# Reading a Minibinder Interface on a Nucleoside 2-Deoxyribosyltransferase

## The target and its site

The target is a nucleoside 2-deoxyribosyltransferase from Atopobiaceae, an enzyme of a family that moves deoxyribose between nucleobases. The sequence may be one domain of it.

Target sequence: MSETKPEDVFRGEQCFISGPVTGVENRNKPAFDAVKKWLLYEGAEVAYNPTEDINPDISWEEAMRTCIRVLAEYPFSVLVCLPGSLESSGSTLEQSIAEALDMKIVYLDQSAVDKLKAEVGV

The binder is a 64-residue minibinder.

Starting binder: MIEEIFRRLVETAEDVGQLIRESFALFRELRREGEDEEAEELKDEYLRYAAETSGRVIVISADN

Backbone model:
Amino acid sequence: MSETKPEDVFRGEQCFISGPVTGVENRNKPAFDAVKKWLLYEGAEVAYNPTEDINPDISWEEAMRTCIRVLAEYPFSVLVCLPGSLESSGSTLEQSIAEALDMKIVYLDQSAVDKLKAEVGV
Amino acid sequence: MIEEIFRRLVETAEDVGQLIRESFALFRELRREGEDEEAEELKDEYLRYAAETSGRVIVISADN
Repeated sequence: MSETKPEDVFRGEQCFISGPVTGVENRNKPAFDAVKKWLLYEGAEVAYNPTEDINPDISWEEAMRTCIRVLAEYPFSVLVCLPGSLESSGSTLEQSIAEALDMKIVYLDQSAVDKLKAEVGV
Repeated sequence: MIEEIFRRLVETAEDVGQLIRESFALFRELRREGEDEEAEELKDEYLRYAAETSGRVIVISADN
């Protein structure tokens, strides 16, 4: 019961990666990028990394509108939350939406993300 | 104190969504007040409860 293999969670799923961007060094992009690569390796059908889609020059409101639109338009089944997601106003909104949409919510702790970043060299 | 506060949130919440919203609000308030130890305790309580009681919440860590 307590042991869950990543491919059992992510294989064939459409994943939205959620986490803090504002105020994090490099917009937390190394973590988002590493997790995207990992999700695809584990068999995810889609792994959406919002830092790839969102111009860093737009306002927080514009970025949030984009993320809400993407979450609503595509049949995401898993929200993958980076460390710091509970502290992020954008990520906690996305978590509330995911819950309302009956999505699976996966929390990655810092140790998991650090390992992934080391493995992909970021 | 946080364990007791979280237990009350669980007991009074009508659904998982209400629990999530109230937990996040409390977490942000604790961080704003500089109560970092309490904020970490709340995070631990939330994740433990969510992983134990929801079939849709999973926590993944590196193998140690």

The site combines two surfaces. One is largely helical, running from the target's L86 and E87 through T92, Q95 and S96 to E99. The other is a strand, K104 to L108, with the target's V9 and F10 close by. The target's E87, E99, D102 and D109 make much of the site acidic, while L86, V106, Y107 and L108 offer hydrophobic surface. In the starting model, binder helix 2 meets the helical part, helix 3 reaches L86 and Y107, and strand 1 pairs with the target strand through backbone hydrogen bonds.

Structures and effects on binding alike are computed, the effects from how a structure prediction model scored each interface; nothing here was measured. Each candidate is compared with the parent, the best design so far.

## The C-terminal tail

Problem: N64 is the binder's last residue, in a loop, with no steady target contact. Would the mutation N64Q damage the interface?

Solution: No, binding likely holds, and the parent stays. Q64 only grazes the target's E3. Both side chains are polar and uncharged, so a small effect at this loose end is unsurprising.

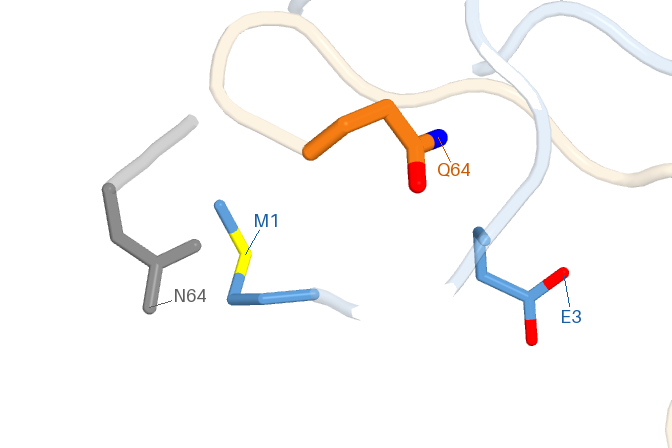
N64Q, with the old binder laid onto the new pose: old side chain gray, new one orange, target residues M1 and E3 blue. In every panel, a dashed line is a polar contact in that particular model; some don't hold up in repeat predictions, and the text doesn't count them.

## The face of helix 2

Problem: F27 sits on binder helix 2 and packs against the target's L86 and E87. What happens to binding in the F27I candidate?

Solution: It likely goes up, and F27I becomes the parent. I27 keeps E87 but loses L86. Nearby, I20 trades E99 for Q95, F24 gives up Q95 for E87 and S88, and R28 loses its hydrogen bond to T92. This mixed exchange doesn't explain the gain.

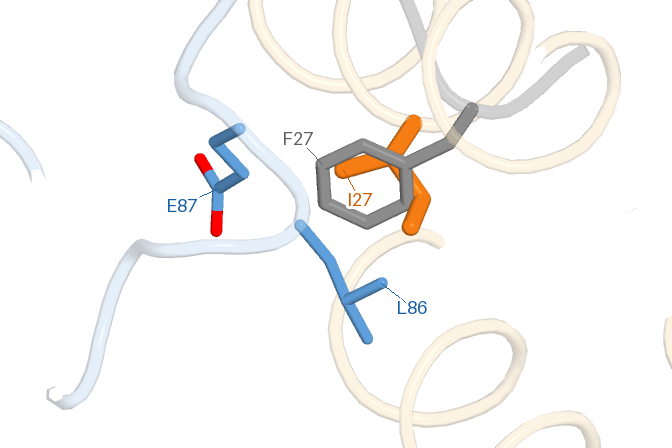
F27I, with target residues L86 and E87.

Problem: G17, earlier on helix 2, lies lightly against the target's S96 and E99. If G17N were made, would binding suffer?

Solution: Yes, the model expects it to suffer, so the parent stays. N17 also brushes A100, while I20 loses Q95 and F24 swaps E87 and S88 for Q95. R28 does gain packing on E87. Perhaps the larger side chain crowds a spot where glycine fits closely.

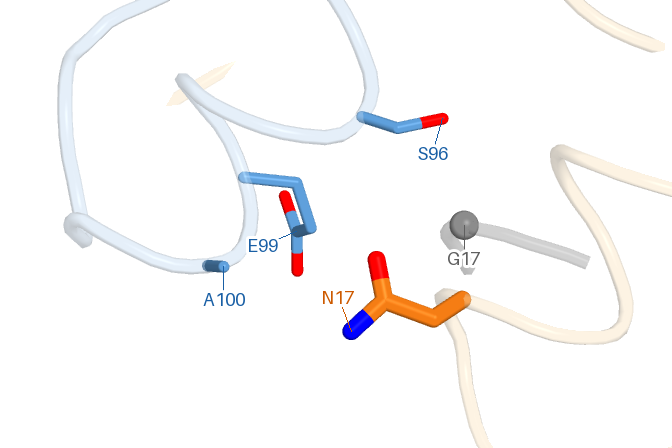
G17N, with target residues S96, E99 and A100.

Problem: F24, mid-helix 2, now packs on the target's E87, S88, S89 and T92. Does F24A sacrifice binding strength?

Solution: No, predicted strength improves by a large margin, and F24A joins the parent. A24 touches only T92, yet binder R21 gains packing and a hydrogen bond at S96, and I27 regains L86. A plausible reading is that the smaller side chain makes room for its neighbors.

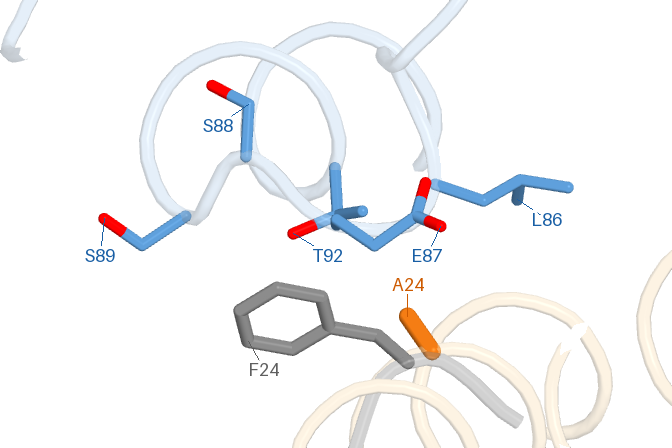
F24A, with target residues L86, E87, S88, S89 and T92.

## Across helix 2, helix 3 and strand 1

Problem: One candidate carries G17H + K43E + R56V + I58Q. In the parent, G17 grazes S96 and E99; K43 on helix 3 packs on L86 and pairs with E87; R56, in a loop, bridges E99 and D102; and I58 on strand 1 packs on V9 and K104. Should this be considered a downgrade?

Solution: Yes, a steep one by prediction; the parent stays. The model no longer settles on a trustworthy pose, so the new contacts can't be read. K43E puts a negative charge where lysine had paired with E87, which probably hurts, but the four mutations can't be separated.

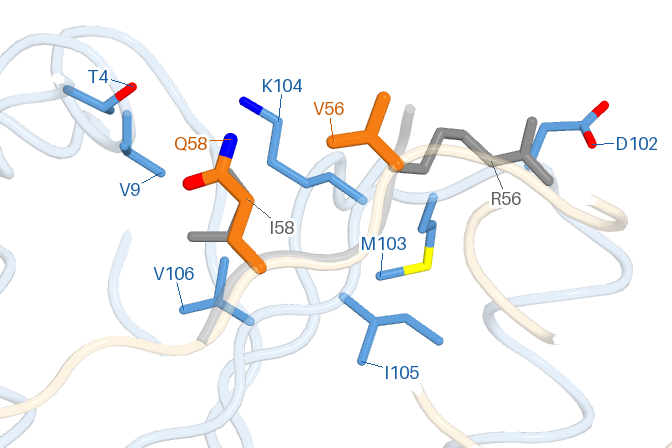
I58Q and R56V, with target residues T4, V9, D102, M103, K104, I105 and V106.

Problem: R56V returns, now with S61K. S61 is a loop residue lightly touching the target's D109, S111 and A112. Would this pair damage the interface?

Solution: Yes, binding likely suffers, and the parent stays. V56 keeps its backbone hydrogen bond with I105 but loses the salt bridges to E99 and D102 and the packing on D102. K61 packs on D109. Losing a positive charge beside two acids is a likely cause, though S61K may contribute.

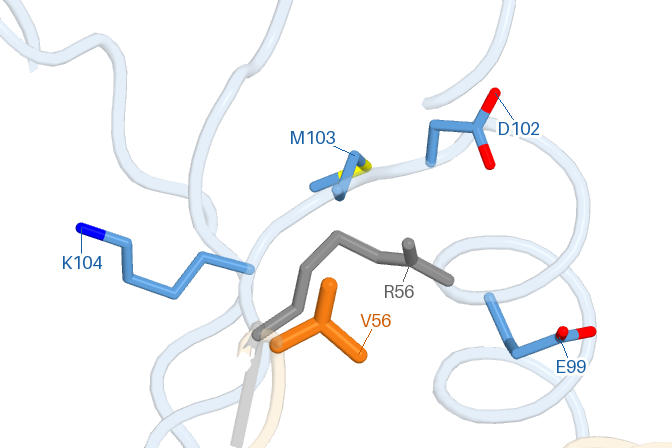
R56V, with target residues E99, D102, M103 and K104.

## The charged stretches of helix 2

Problem: V16 packs on the target's E99, and R31, farther along helix 2, forms a salt bridge with E87. What happens to binding with V16H + R31K?

Solution: It likely stays put, leaving the parent unchanged. H16 still packs on E99. K31 packs on E87 without a salt bridge being seen, but lysine keeps the positive charge, which may be enough.

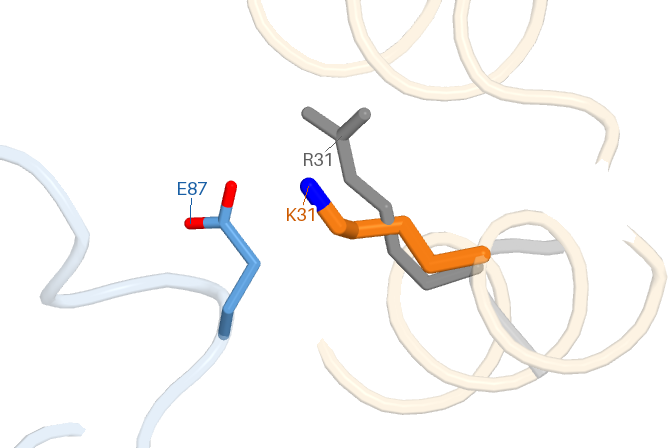
R31K, with target residue E87.

Problem: Consider R28H + R31I + L47F + N64Q. R28 packs on the target's E87, R31 bridges the same residue, L47 on helix 3 packs on Y107, and N64 is free. Would binding suffer?

Solution: Yes, a loss is predicted, and the parent stays. H28 has no steady contact, and I31 packs on E87 without the salt bridge. F47 adds L86, V59 gains Y107 and Q64 grazes T4, while binder D15 now sits near E99, like charge to like. Weaker positive charge around E87 may outweigh the added packing, but the mutations came together.

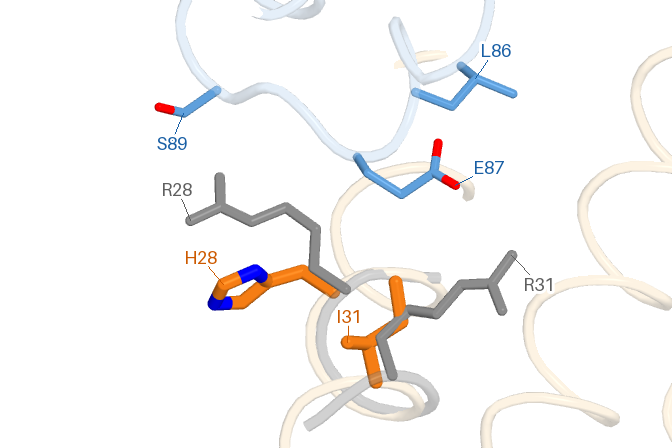
R28H and R31I, with target residues L86, E87 and S89.

## The loop after strand 1

Problem: A62 packs on the target's S111 and hydrogen-bonds to it through its own backbone. Does A62G sacrifice binding strength?

Solution: No, strength is preserved by prediction, and the parent stays. G62 loses the methyl group's packing, but its backbone now hydrogen-bonds to D109, S111 and K115. These changes may roughly offset each other.

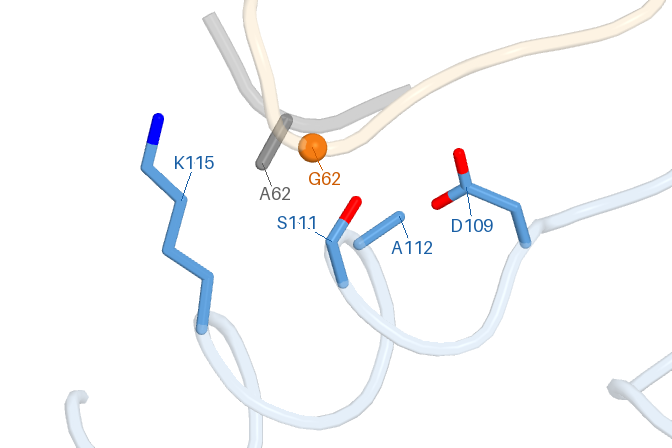
A62G, with target residues D109, S111, A112 and K115.

## Helix 2 and the strand, revisited

Problem: V16 and I20 lie on helix 2, against the target's E99 and Q95 respectively. Should V16P + I20L be considered a downgrade?

Solution: No, a predicted upgrade, and both mutations enter the parent. P16 merely grazes E99, while L20 still packs on Q95. Elsewhere, Y46 loses its contacts with Y107, and R56 exchanges its salt bridge with E99 for a hydrogen bond to the backbone of D102. The contacts don't account for the gain, nor show which mutation matters.

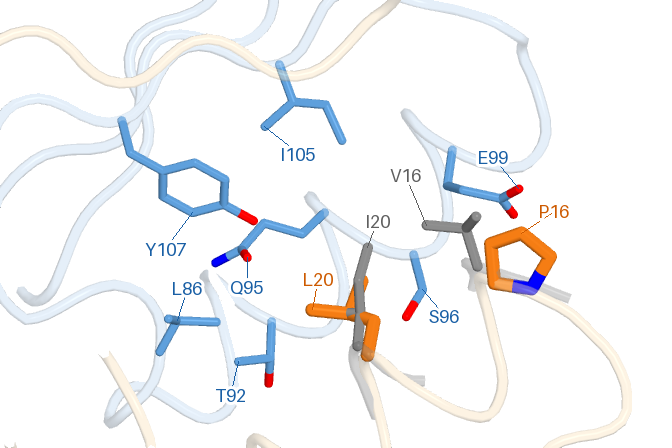
I20L and V16P, with target residues L86, T92, Q95, S96, E99, I105 and Y107.

Problem: R31 packs on the target's E87 and forms a salt bridge with it. Would R31K, alone this time, damage the interface?

Solution: No, binding likely holds, and the parent stays. K31 keeps the packing but shows no salt bridge. As before, a retained positive charge near E87 seems sufficient.

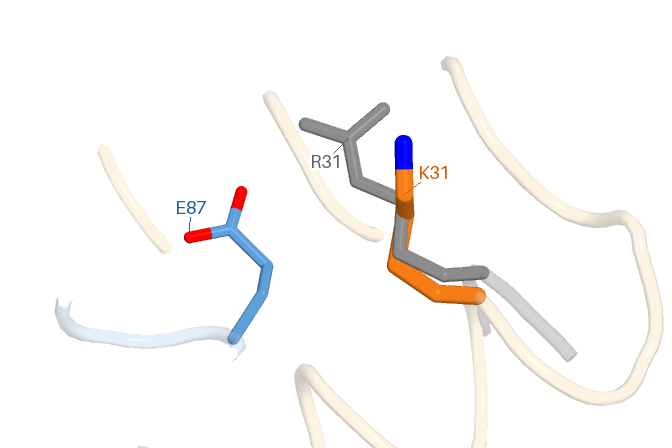
R31K, with target residue E87.

Problem: L20R + A24R + I27G + I58V alters three helix 2 residues and one on strand 1. L20 packs on the target's Q95, A24 on T92, I27 on L86 and E87, and I58 on V9 and K104. What happens to binding?

Solution: It likely goes down, and sharply; the parent stays. R20 bridges E99 and packs on L86 and Q95, and R24 packs on L86 and T92 and hydrogen-bonds to the backbone of L86. But G27 touches nothing steadily, and V58 keeps only its backbone bonds. Lost hydrophobic packing may outweigh the new polar contacts, though no single mutation can be blamed.

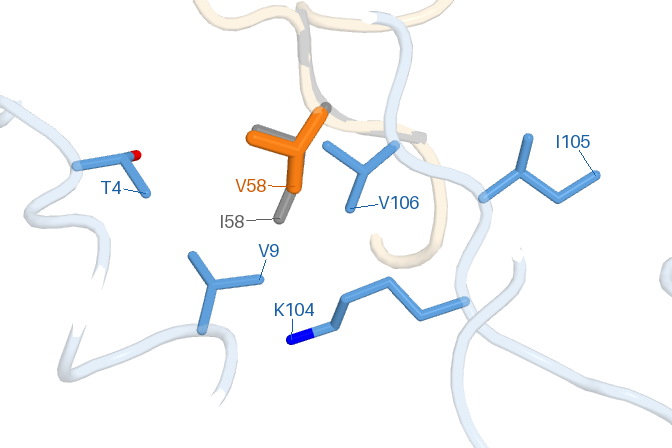
I58V, with target residues T4, V9, K104, I105 and V106.

## Helix 3, helix 2 and the strand

Problem: E40, on helix 3, sits near the target's E87, negative beside negative. If E40Y were made, would binding suffer?

Solution: No, it would hold steady by prediction, and the parent stays. Y40 makes no steady contact, so the mutation removes a mild repulsion without adding a partner.

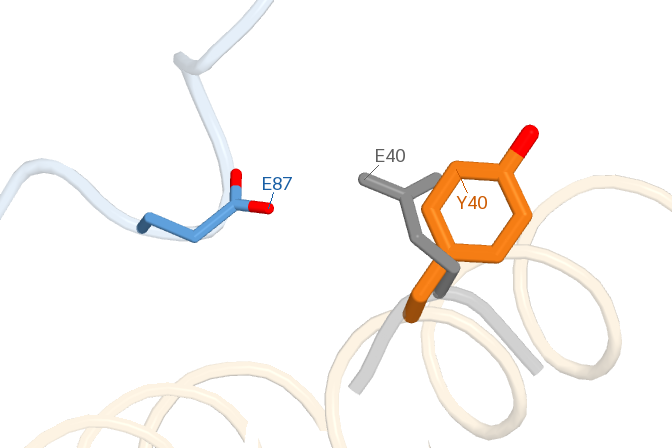
E40Y, with target residue E87.

Problem: L20 packs on the target's Q95, while L26, also on helix 2, has no target contact. Does L20F + L26A sacrifice binding strength?

Solution: Yes, some strength is sacrificed in the model, and the parent stays. F20 reaches L86 and T92 as well as Q95, while A24 loses T92. A26 touches nothing, as L26 did. The richer contacts at position 20 don't explain the loss.

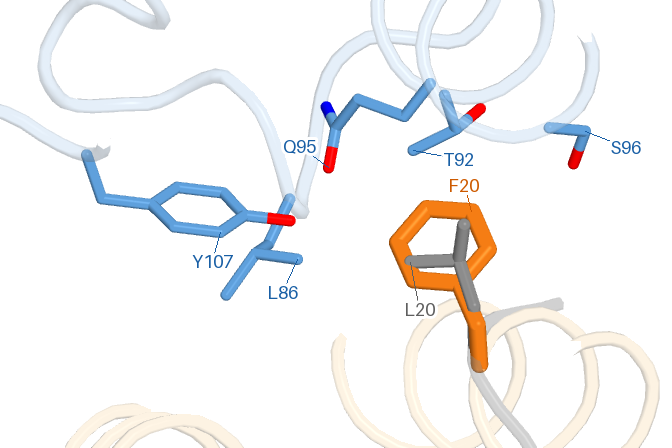
L20F, with target residues L86, T92, Q95, S96 and Y107.

Problem: I58 packs on the target's V9 and K104 from strand 1, with backbone hydrogen bonds to I105 and Y107. Is I58L a downgrade?

Solution: No, essentially a lateral move by prediction; the parent stays. L58 keeps the backbone bonds and V9, trading K104 for V106. Isoleucine and leucine are similar in size and greasiness, which fits the result.

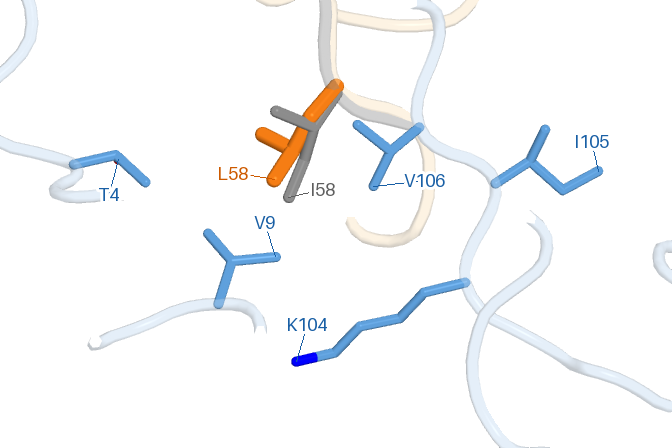
I58L, with target residues T4, V9, K104, I105 and V106.

## Where helix 2 and the loops meet the target

Problem: A candidate combines E11R + R28Q + S61T + A62G. E11 on helix 1 has no target contact, R28 packs on E87 and S89, S61 grazes D109, S111 and A112, and A62 holds S111. Would these damage the interface?

Solution: No, they likely benefit binding, and all four join the parent. Q28 keeps E87, loses S89 and hydrogen-bonds to the backbone of L86. T61 packs on D109, and G62's backbone bonds to D109 and S111. R11 still touches nothing. The added polar contacts may help, but credit can't be divided; A62G alone held steady earlier.

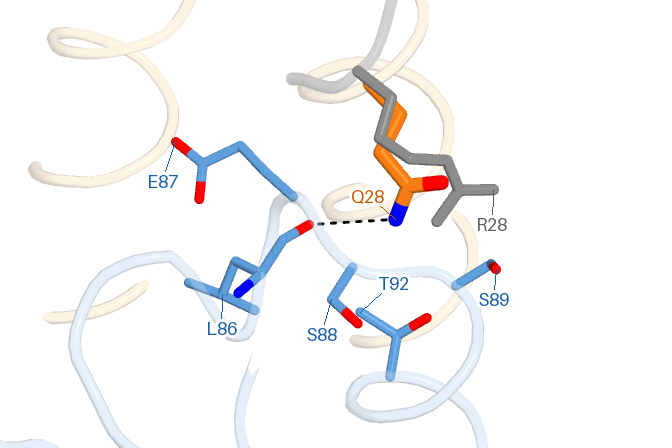
R28Q, with target residues L86, E87, S88, S89 and T92.

Problem: K43 on helix 3 packs on the target's L86 and E87 and bridges E87. What happens to binding with K43R?

Solution: It likely stays put, and so does the parent. R43 only skims L86 and E87, and the salt bridge isn't seen, yet E40 also moves out of E87's reach. The positive charge is retained, which may be what counts.

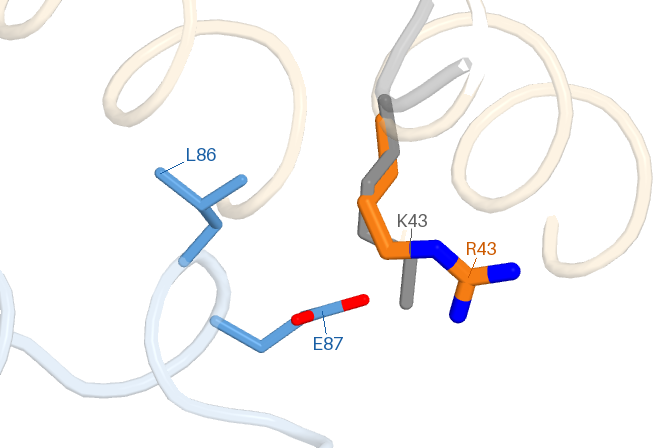
K43R, with target residues L86 and E87.

Problem: Take Q28K + L47M + R56F + T61K. Q28 bonds to the backbone of the target's L86, L47 packs on L86 and Y107, R56 holds D102, and T61 packs on D109. Would binding suffer?

Solution: Yes, heavily, by prediction; the parent stays. K28 exchanges its L86 bond for one to T92, and F56 loses the side-chain bond to D102's backbone. R21 also loses its bond to S96. M47 and K61 keep their predecessors' contacts, and D63 gains a salt bridge with K115. Replacing charged R56 beside D102 is a plausible cause, but not an isolated one.

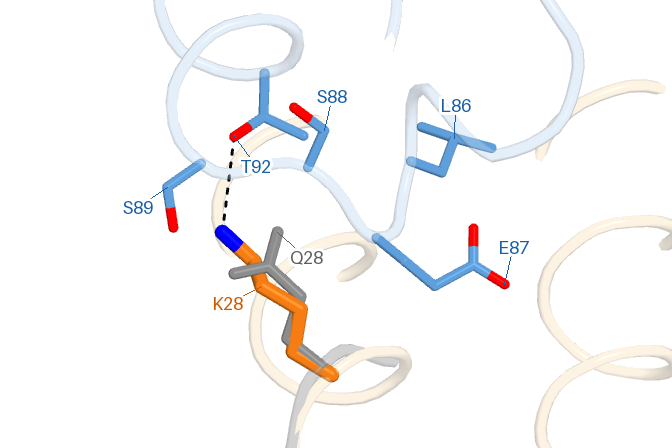
Q28K, with target residues L86, E87, S88, S89 and T92.

Problem: D36 on helix 3 has no target contact, while K43 packs on L86 and bridges E87. Does D36N + K43R sacrifice binding strength?

Solution: No, strength is preserved by prediction, and the parent stands. R43 keeps the salt bridge but not the packing, and N36 remains free of the target. Again, arginine supplies the same charge as lysine.

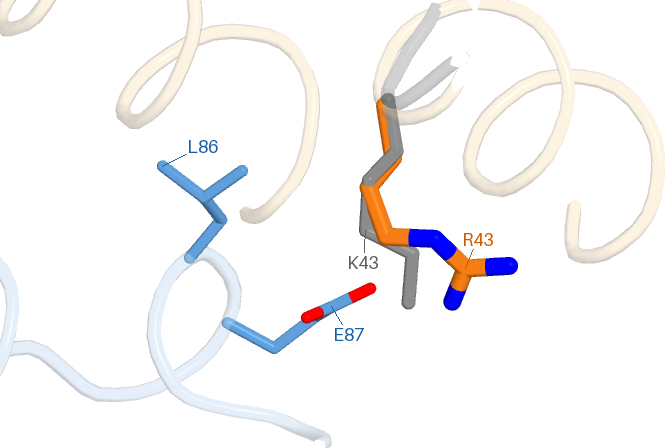
K43R, with target residues L86 and E87.

The overall best is therefore the candidate that added E11R + R28Q + S61T + A62G. It is predicted to be far better than the starting binder, with a confidently modelled interface.

Final binder: MIEEIFRRLVRTAEDPGQLLRESAALIQELRREGEDEEAEELKDEYLRYAAETSGRVIVITGDN

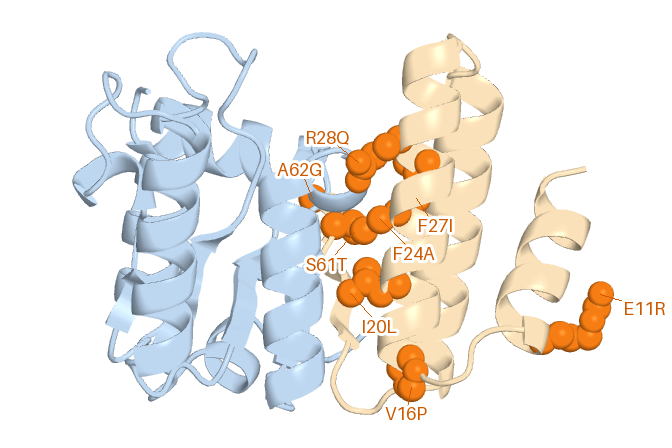
The whole final complex, target pale blue and binder pale orange, with side chains that differ from the start as orange spheres.

## What this target wants from a binder

On helix 2, the predictions favor modest side chains over bulky ones. Alanine at 24 and isoleucine at 27 each beat phenylalanine when tested alone. Glycine suits 17: asparagine alone lowered the prediction, and histidine appeared in a failing group. Leucine at 20 arrived in an improving pair, whereas phenylalanine and arginine there appeared only in losing groups.

Facing the target's E87, positions 31 and 43 favor a positive charge. Lysine and arginine are interchangeable at both, while isoleucine at 31 and glutamate at 43 came with losses. Position 40 tolerates either glutamate or tyrosine. Glutamine at 28 belongs to the best design, but its separate effect is unknown.

Strand 1 needs its backbone pairing with the target's I105, Y107 and D109, plus a greasy residue at 58. Isoleucine and leucine do equally well; glutamine and valine appeared only in sharply losing groups. Arginine at 56, beside the acidic D102, looks worth keeping, since every group replacing it with valine or phenylalanine lost ground, though none isolates it. Threonine at 61 came with a gain and lysine only with losses, again in company. Position 62 accepts alanine or glycine.

What to avoid, then, is bulk at 17 and 24, loss of positive charge near E87, and polar replacements at 58. More contacts alone don't promise a better prediction: F24A gave up several of its own and still brought a large predicted gain.